Student: The target is a DUF551 domain-containing protein from Oscillospiraceae: MRLQKWISTQGTLPEPGERVLATDGTFVGEAYRTSANSWYRHTGFPWRDGVTGKTVSHWMPLPEPPYDESKTEEDEA

The starting nanobody, numbered sequentially, is: QVQLQESGGGLVQPGGSLRLSCAASGTTVSKHHMGWYRQAPGKERELVASINPYGETFYAESVEGRFTISRDNVKNTLYLQMNSLKPEDTAMYYCRDIDTESWGQGTQVTVSS

This is the structural model for those sequences.
Amino acid sequence: MRLQKWISTQGTLPEPGERVLATDGTFVGEAYRTSANSWYRHTGFPWRDGVTGKTVSHWMPLPEPPYDESKTEEDEA
Amino acid sequence: QVQLQESGGGLVQPGGSLRLSCAASGTTVSKHHMGWYRQAPGKERELVASINPYGETFYAESVEGRFTISRDNVKNTLYLQMNSLKPEDTAMYYCRDIDTESWGQGTQVTVSS
Repeated sequence: MRLQKWISTQGTLPEPGERVLATDGTFVGEAYRTSANSWYRHTGFPWRDGVTGKTVSHWMPLPEPPYDESKTEEDEA
Repeated sequence: QVQLQESGGGLVQPGGSLRLSCAASGTTVSKHHMGWYRQAPGKERELVASINPYGETFYAESVEGRFTISRDNVKNTLYLQMNSLKPEDTAMYYCRDIDTESWGQGTQVTVSS
């Protein structure tokens, strides 16, 4: 099993509007970044309100959907 | 440059309906996270409804079941159908391209007897 690696937002950022998995160190959820570098949950609501003072610190691409085993050997060859 | 032009606001009695439109240029409404926001006097601007590139829609709890966001990809236009309007829905309504954080000029909705 290969562990997924979190990407620091101080390094590479996802394209604006690209839906990714994001974290602020406490909460993990689907989000996207705007061209103005704000983070929103996939619903369009802000990542978190001002209660925690935290913002997204790391992200990773969403995983691909699981393989459809009924089609793997015949349709993809 | 993104340009968003809202229309369809007005004065309506409680229980009435309105349909807001947002004509967009410089962006493609089907490819961005789009939203309707509102701001009542003395309050912060809040998200009312959003639609994403996959066609999924999300609503603030206060309007769920009464408002419907939709889009026409051919006309590049975003809509908000508002039913069962209440006085507390009175606000300036704004269209937003969330990806670019671009705003329209707003259209006033006033619900009053």

Tutor: Every structure and binding outcome we discuss is a computed prediction rather than a measurement.

Student: The binder's E101, in CDR3, hydrogen-bonds to the target's T34 and S38 and rests against T34 and A36. Does E101→G favour binding or disfavour it?

Tutor: It strongly disfavours it in the prediction, and no reliable pose emerges. Glycine has no side chain to make those bonds, so the glutamate is probably an anchor. The starting design remains the parent, our best so far.

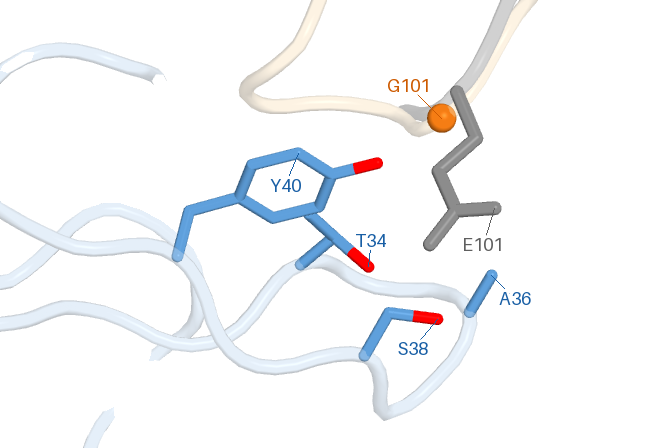
E101→G near the target's T34, A36, S38 and Y40, with the old side chain gray, the new one orange and target residues blue. Only one of the repeated predictions is pictured each time, with dashes for its possible hydrogen bonds; a bond that most other predictions lack is treated as absent in the text.

Student: The binder's S50, in CDR2, hydrogen-bonds to the backbone of target T43. With E101 changing too, is binding worse or better for S50→I/E101→R?

Tutor: Much worse, most likely, with no dependable pose. Isoleucine lacks the hydroxyl, and arginine replaces a hydrogen-bond acceptor with a long, positive donor. Either could be responsible.

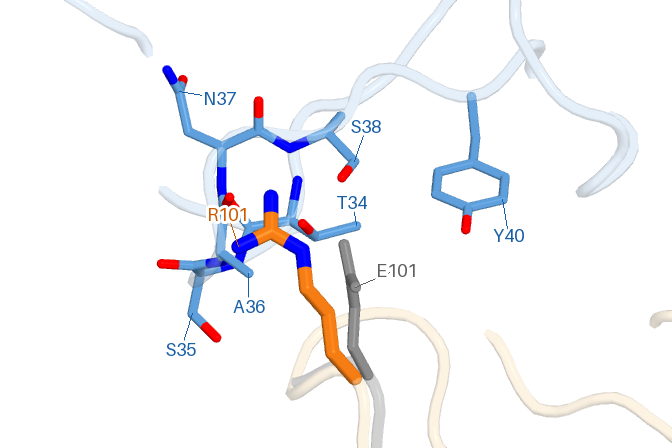
E101→R laid onto the parent's pose, near target T34, A36, S38 and Y40.

Student: H33, in CDR1, lies against target G17 and Y32, while D99, in CDR3, bonds through its backbone to target S35. Say what H33→L/D99→T does to the interaction.

Tutor: Nothing notable; the modelled interaction holds, and the parent stays. L33 meets target Y32 and G44, while T99 touches P16 and keeps one bond to S35. The binder's P53 gains contact with Y32 as its I98 loses it, so gains and losses may cancel.

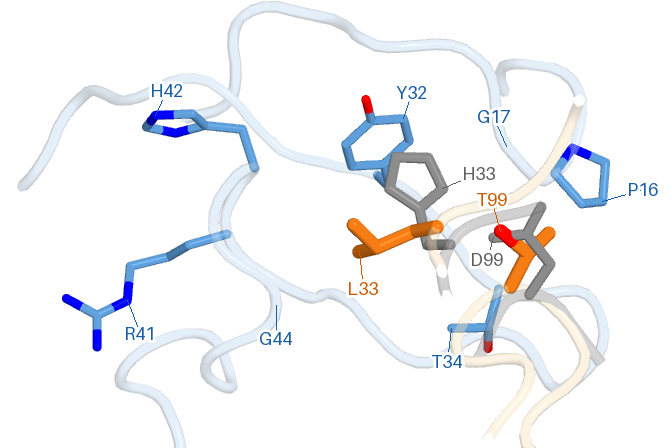
H33→L/D99→T among target P16, G17, Y32 and G44.

Student: F58, in CDR2, sits against target H42 and T43, and I98, in CDR3, against Y32 and Y40. How does binding shift, if at all, with F58→Y/I98→P?

Tutor: It is predicted to shift downward. Y58 keeps the same partners, but P98 reaches only Y40. Although the binder's H33 gains a backbone bond to target G17, its R96 loses a hydrogen bond to Y40 and its E101 lets go of T34. Proline may be distorting CDR3.

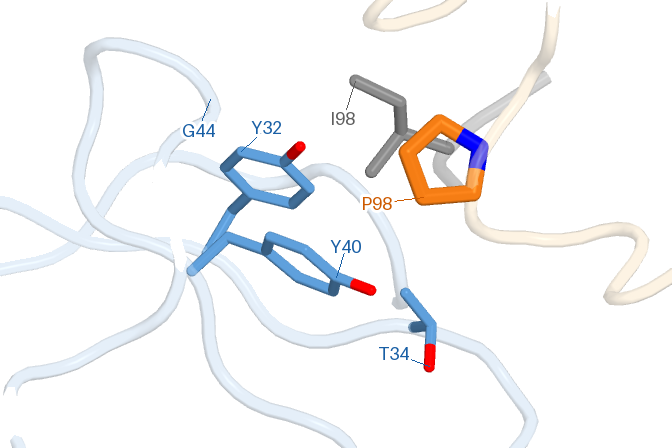
I98→P beside target Y32, T34, Y40 and G44.

Student: The parent still has H33 against target G17 and Y32, and D99 bonded to S35. Does H33→N/D99→L favour binding or disfavour it?

Tutor: It favours it, by the prediction, and this becomes the parent. N33 touches only Y32, while L99 keeps the bonds to S35 and adds contact with target P16 and T34. A smaller residue at 33 or an uncharged one at 99 could help, but this round cannot separate them.

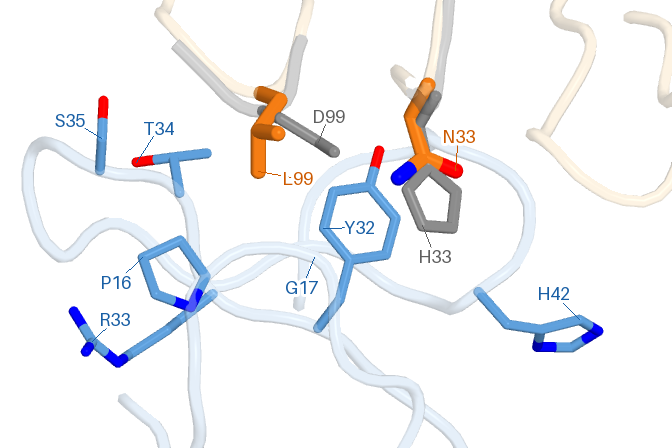
H33→N/D99→L near target P16, Y32, T34 and S35.

Student: N33 now touches target Y32, and I98 touches Y32 and Y40. Does binding get worse or better with N33→H/I98→N?

Tutor: Far worse, most likely. H33 regains G17 and bonds to its backbone, but N98 only grazes target Y32, T34 and G44. The binder's Y54 gains contact with target R19, and its A60 leaves F45. A short polar residue probably covers the two tyrosines poorly, though histidine may share the blame.

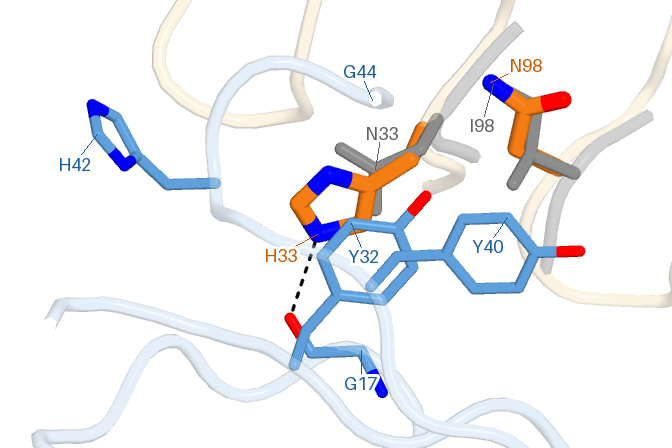
N33→H/I98→N near target G17, Y32, Y40 and G44.

Student: S50 bonds to the target's T43 backbone, and Y59, also in CDR2, just brushes target F45. Say what S50→G/Y59→K does to the interaction.

Tutor: It greatly loosens the predicted interaction, leaving no trustworthy pose. Y59 offers so little contact that I suspect the lost serine hydroxyl, although neither mutation is tested alone.

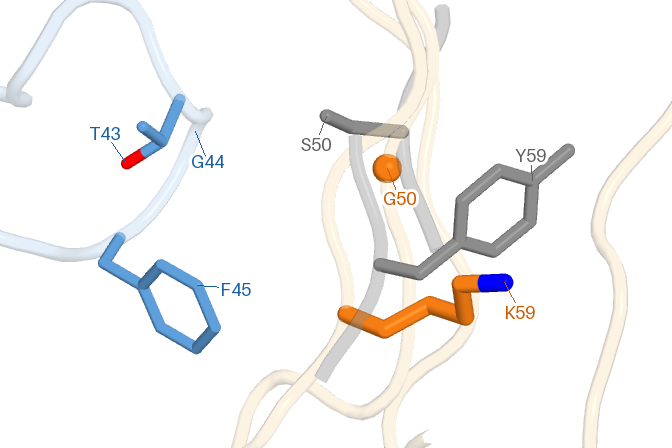
S50→G/Y59→K beside target T43, G44 and F45.

Student: E56, in CDR2, forms a salt bridge with target R19. How does binding shift with E56→L?

Tutor: It shifts sharply downward in the model, and the pose becomes uncertain. Leucine cannot pair with arginine, so this single mutation suggests that R19 needs an acidic partner.

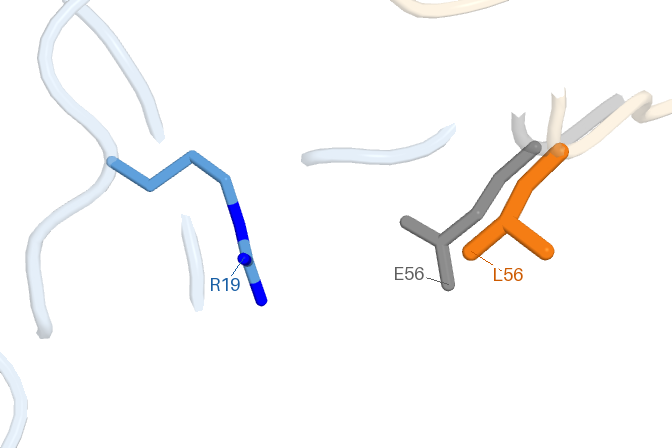
E56→L beside target R19.

Student: I98 contacts target Y32 and Y40, while L99 contacts P16 and T34 and bonds to S35. Does I98→F/L99→Y favour binding or disfavour it?

Tutor: The prediction heavily disfavours it and gives no convincing pose. Two adjacent aromatic rings may be too bulky for this stretch of CDR3.

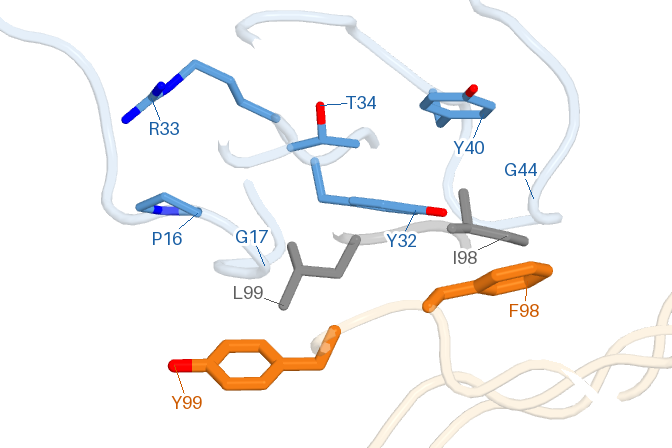
I98→F/L99→Y among target P16, Y32, T34 and Y40.

Student: Take L99 alone, with those same contacts. Is binding worse or better with L99→T?

Tutor: Better, most likely, and this is the new parent. T99 keeps target P16 and the backbone-to-backbone bond with S35, but loses T34 and the other S35 bond. The contacts don't explain the gain; perhaps a compact, branched side chain suits the loop's shape.

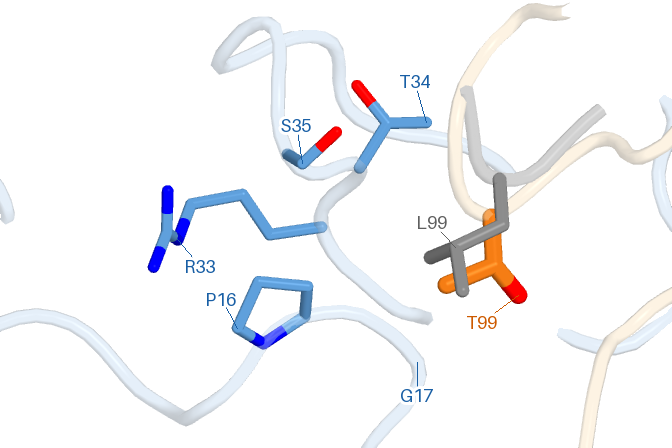
L99→T near target P16, T34 and S35.

Student: With I98 against the target's two tyrosines and T99 at P16 and S35, say what I98→M/T99→N does to the interaction.

Tutor: Nothing notable is predicted, so the parent stays. M98 moves to target G44, and N99 touches G17 while keeping the backbone bond to S35. The binder's R96 loses its bond to Y40. Flexible, nonpolar methionine may find enough alternative contact to compensate.

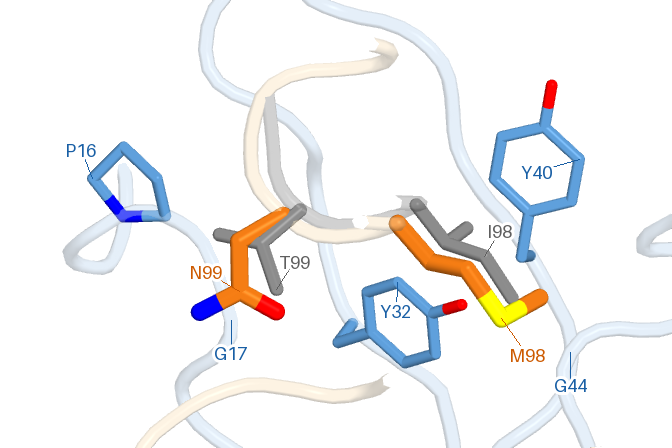
I98→M/T99→N near target P16, G17, Y32, Y40 and G44.

Student: Y54, in CDR2, hardly reaches target R19, and F58 lies against H42 and T43. How does binding shift with Y54→D/F58→Y?

Tutor: Predicted binding shifts upward, and both mutations enter the parent. D54 forms a salt bridge with R19, Y58 keeps its partners, and the binder's N52 gains a hydrogen bond to the H42 backbone. The charge pair is a plausible cause, though it isn't isolated.

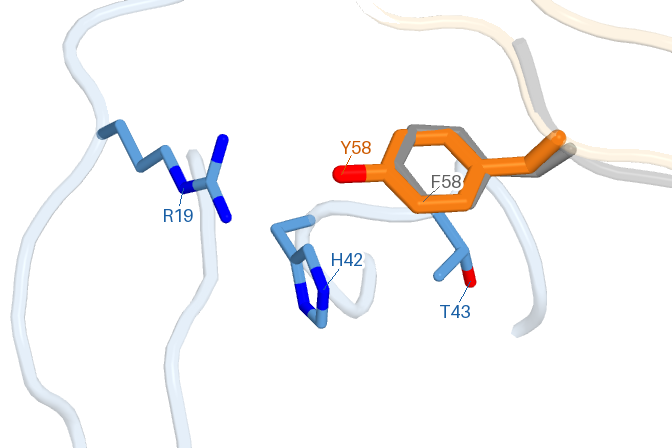
F58→Y with target R19, H42 and T43.

Student: Y59 only skims target F45. Does Y59→R favour binding or disfavour it?

Tutor: Neither, it seems from the prediction, and the parent keeps Y59. Arginine is just as peripheral. Tolerance of a positive charge here strengthens the suspicion that S50→G causes the loss in the S50→G/Y59→K round.

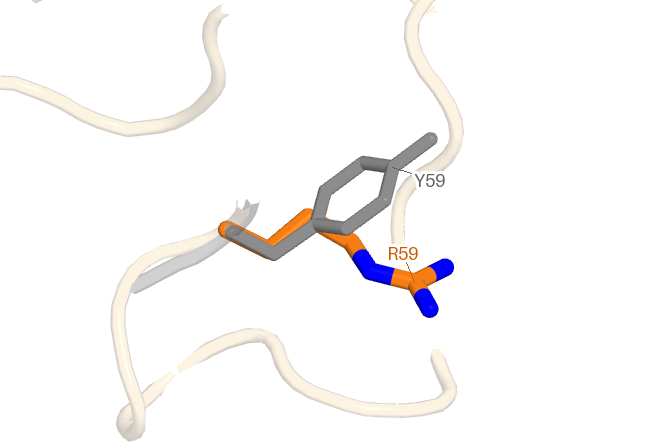
Y59→R, with no target residue close enough to be drawn.

Student: N33 touches target Y32, and I98 touches Y32 and Y40. Does binding get worse or better with N33→H/I98→F?

Tutor: Much worse, most likely. Yet H33 adds contact and a backbone bond with target G17, and F98 reaches Y32, Y40 and G44. The contacts don't account for the drop, though two larger residues may crowd the space around Y32.

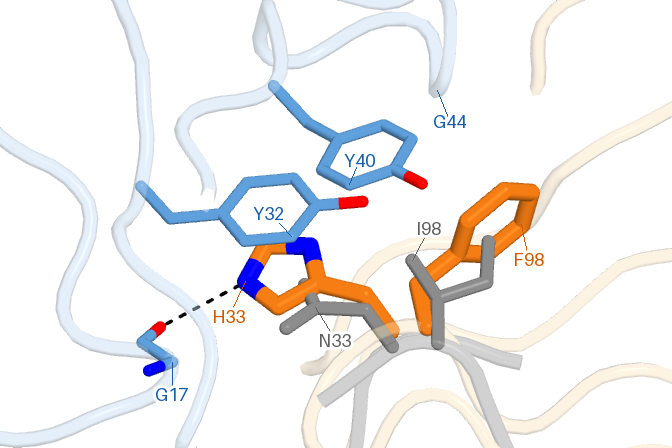
N33→H/I98→F around target G17, Y32, Y40 and G44.

Student: S50 bonds to the backbone of target T43, and R96, in CDR3, to Y40. Say what S50→G/R96→Y does to the interaction.

Tutor: It loosens the modelled interaction severely, and no credible pose remains. Both original bonding groups are gone. Every variant lacking S50 fares badly, so R96→Y cannot be judged separately.

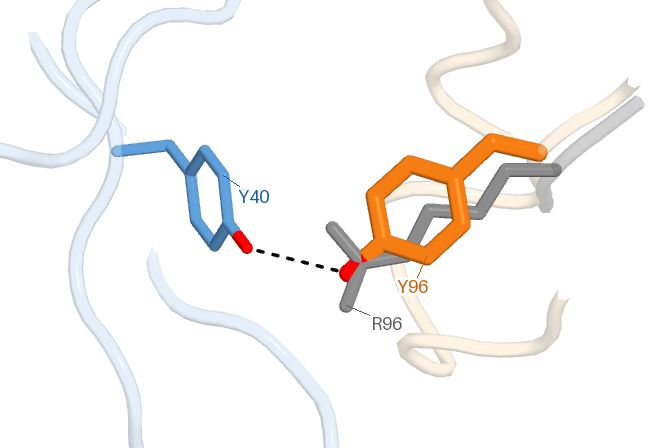
R96→Y beside target Y40.

Student: N33 has target Y32 as its one partner. How does binding shift with N33→M alone?

Tutor: It shifts far downward in the prediction. M33 reaches target Y32, H42 and G44, and the binder's N52 and P53 gain contact with Y32 while its I98 loses it. The longer side chain may disturb the fit around that tyrosine. More contact need not mean a better design.

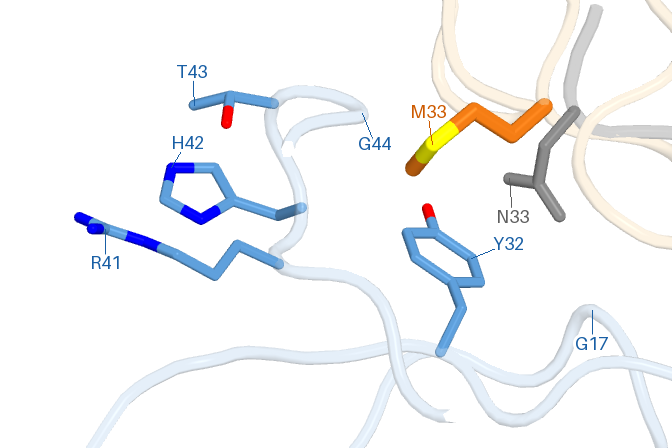
N33→M among target G17, Y32, H42 and G44.

Student: Y58 rests against target H42 and T43, and T99 touches P16 and bonds to S35. Does Y58→L/T99→Y favour binding or disfavour it?

Tutor: It is predicted to disfavour it strongly, with no settled pose. Position 58 loses its flat ring and 99 gains a bulky one. Both variants with Y99 fare badly, but each carries another mutation.

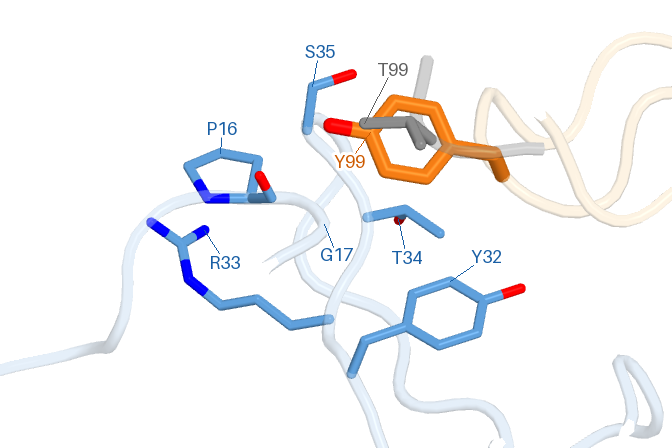
T99→Y near target P16, G17, T34 and S35.

Student: T99 has those same contacts, and E101 bonds to target T34 and S38. Is binding worse or better with T99→S/E101→D?

Tutor: Far worse, most likely, and the pose is unreliable. Aspartate keeps the charge but is one carbon shorter, so it may not reach those hydroxyls. Losing threonine's methyl group could also contribute.

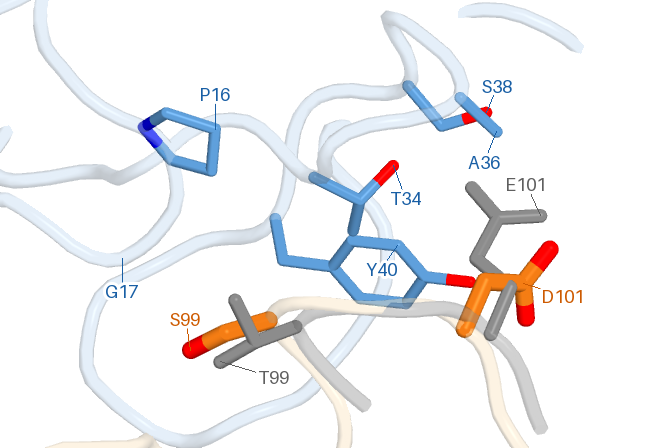
T99→S/E101→D near target P16, T34, A36 and S38.

Student: N52, in CDR2, bonds to the target's H42 backbone, and Y58 covers H42 and T43. Say what N52→D/Y58→S does to the interaction.

Tutor: It loosens the predicted interaction. D52 pairs with target R19 while the binder's D54 loses that salt bridge, and S58 touches only T43. The new acid seems merely to replace an existing pairing, while both residues give up H42.

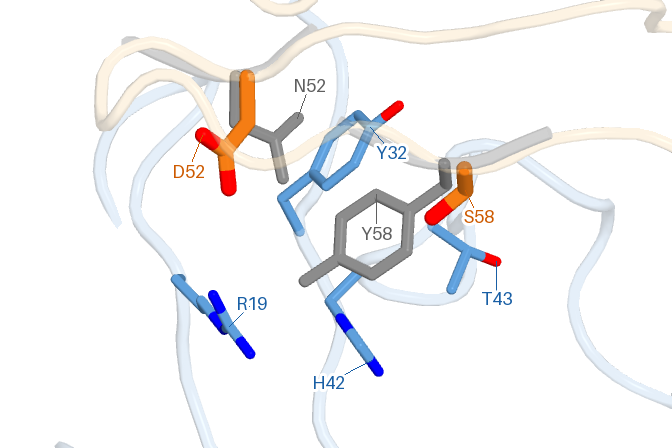
N52→D/Y58→S near target R19, H42 and T43.

Student: Which design is best overall?

Tutor: The one carrying H33→N/Y54→D/F58→Y/D99→T, predicted to bind far better than the start, with a confidently modelled interface: QVQLQESGGGLVQPGGSLRLSCAASGTTVSKHNMGWYRQAPGKERELVASINPDGETYYAESVEGRFTISRDNVKNTLYLQMNSLKPEDTAMYYCRDITTESWGQGTQVTVSS

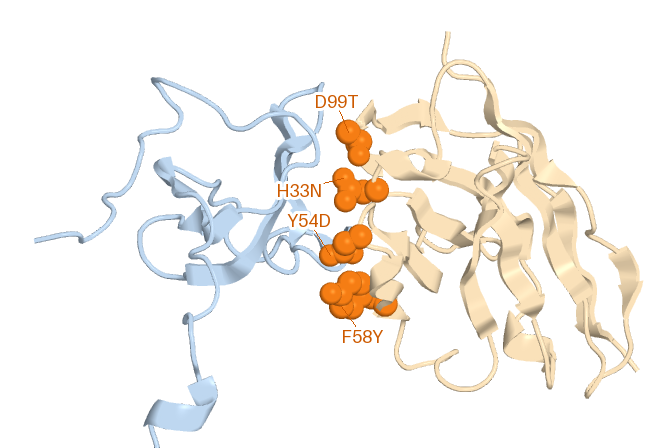
The final complex, with the target pale blue, the binder pale orange and side chains that differ from the start as orange spheres.

Student: What does this target want from a binder?

Tutor: In CDR3, the predictions favour glutamate at 101 for the target's T34 and S38, and a nonpolar, non-aromatic residue such as I98 against Y32 and Y40. At 99 they favour compact threonine, touching P16 and bonding through its backbone to S35. In CDR1, small N33 suits target Y32.

In CDR2, they favour S50 and N52 bonding to the target's T43 and H42 backbone, an aromatic ring at 58 over those residues, and an acid facing R19. D54 makes that salt bridge in the best design, but losing E56 is costly in an earlier parent, so I would keep both. The binder's R96 bonds to Y40 and its framework L47 meets G44 and F45, though neither is tested alone. Position 59 looks tolerant.

The predictions argue against methionine at 33, leucine at 56 and glycine at 101. Less certainly, because the mutations come in pairs, they argue against replacing S50, shortening E101, removing the ring at 58, placing proline or asparagine at 98, or putting aromatic rings at 98 or 99.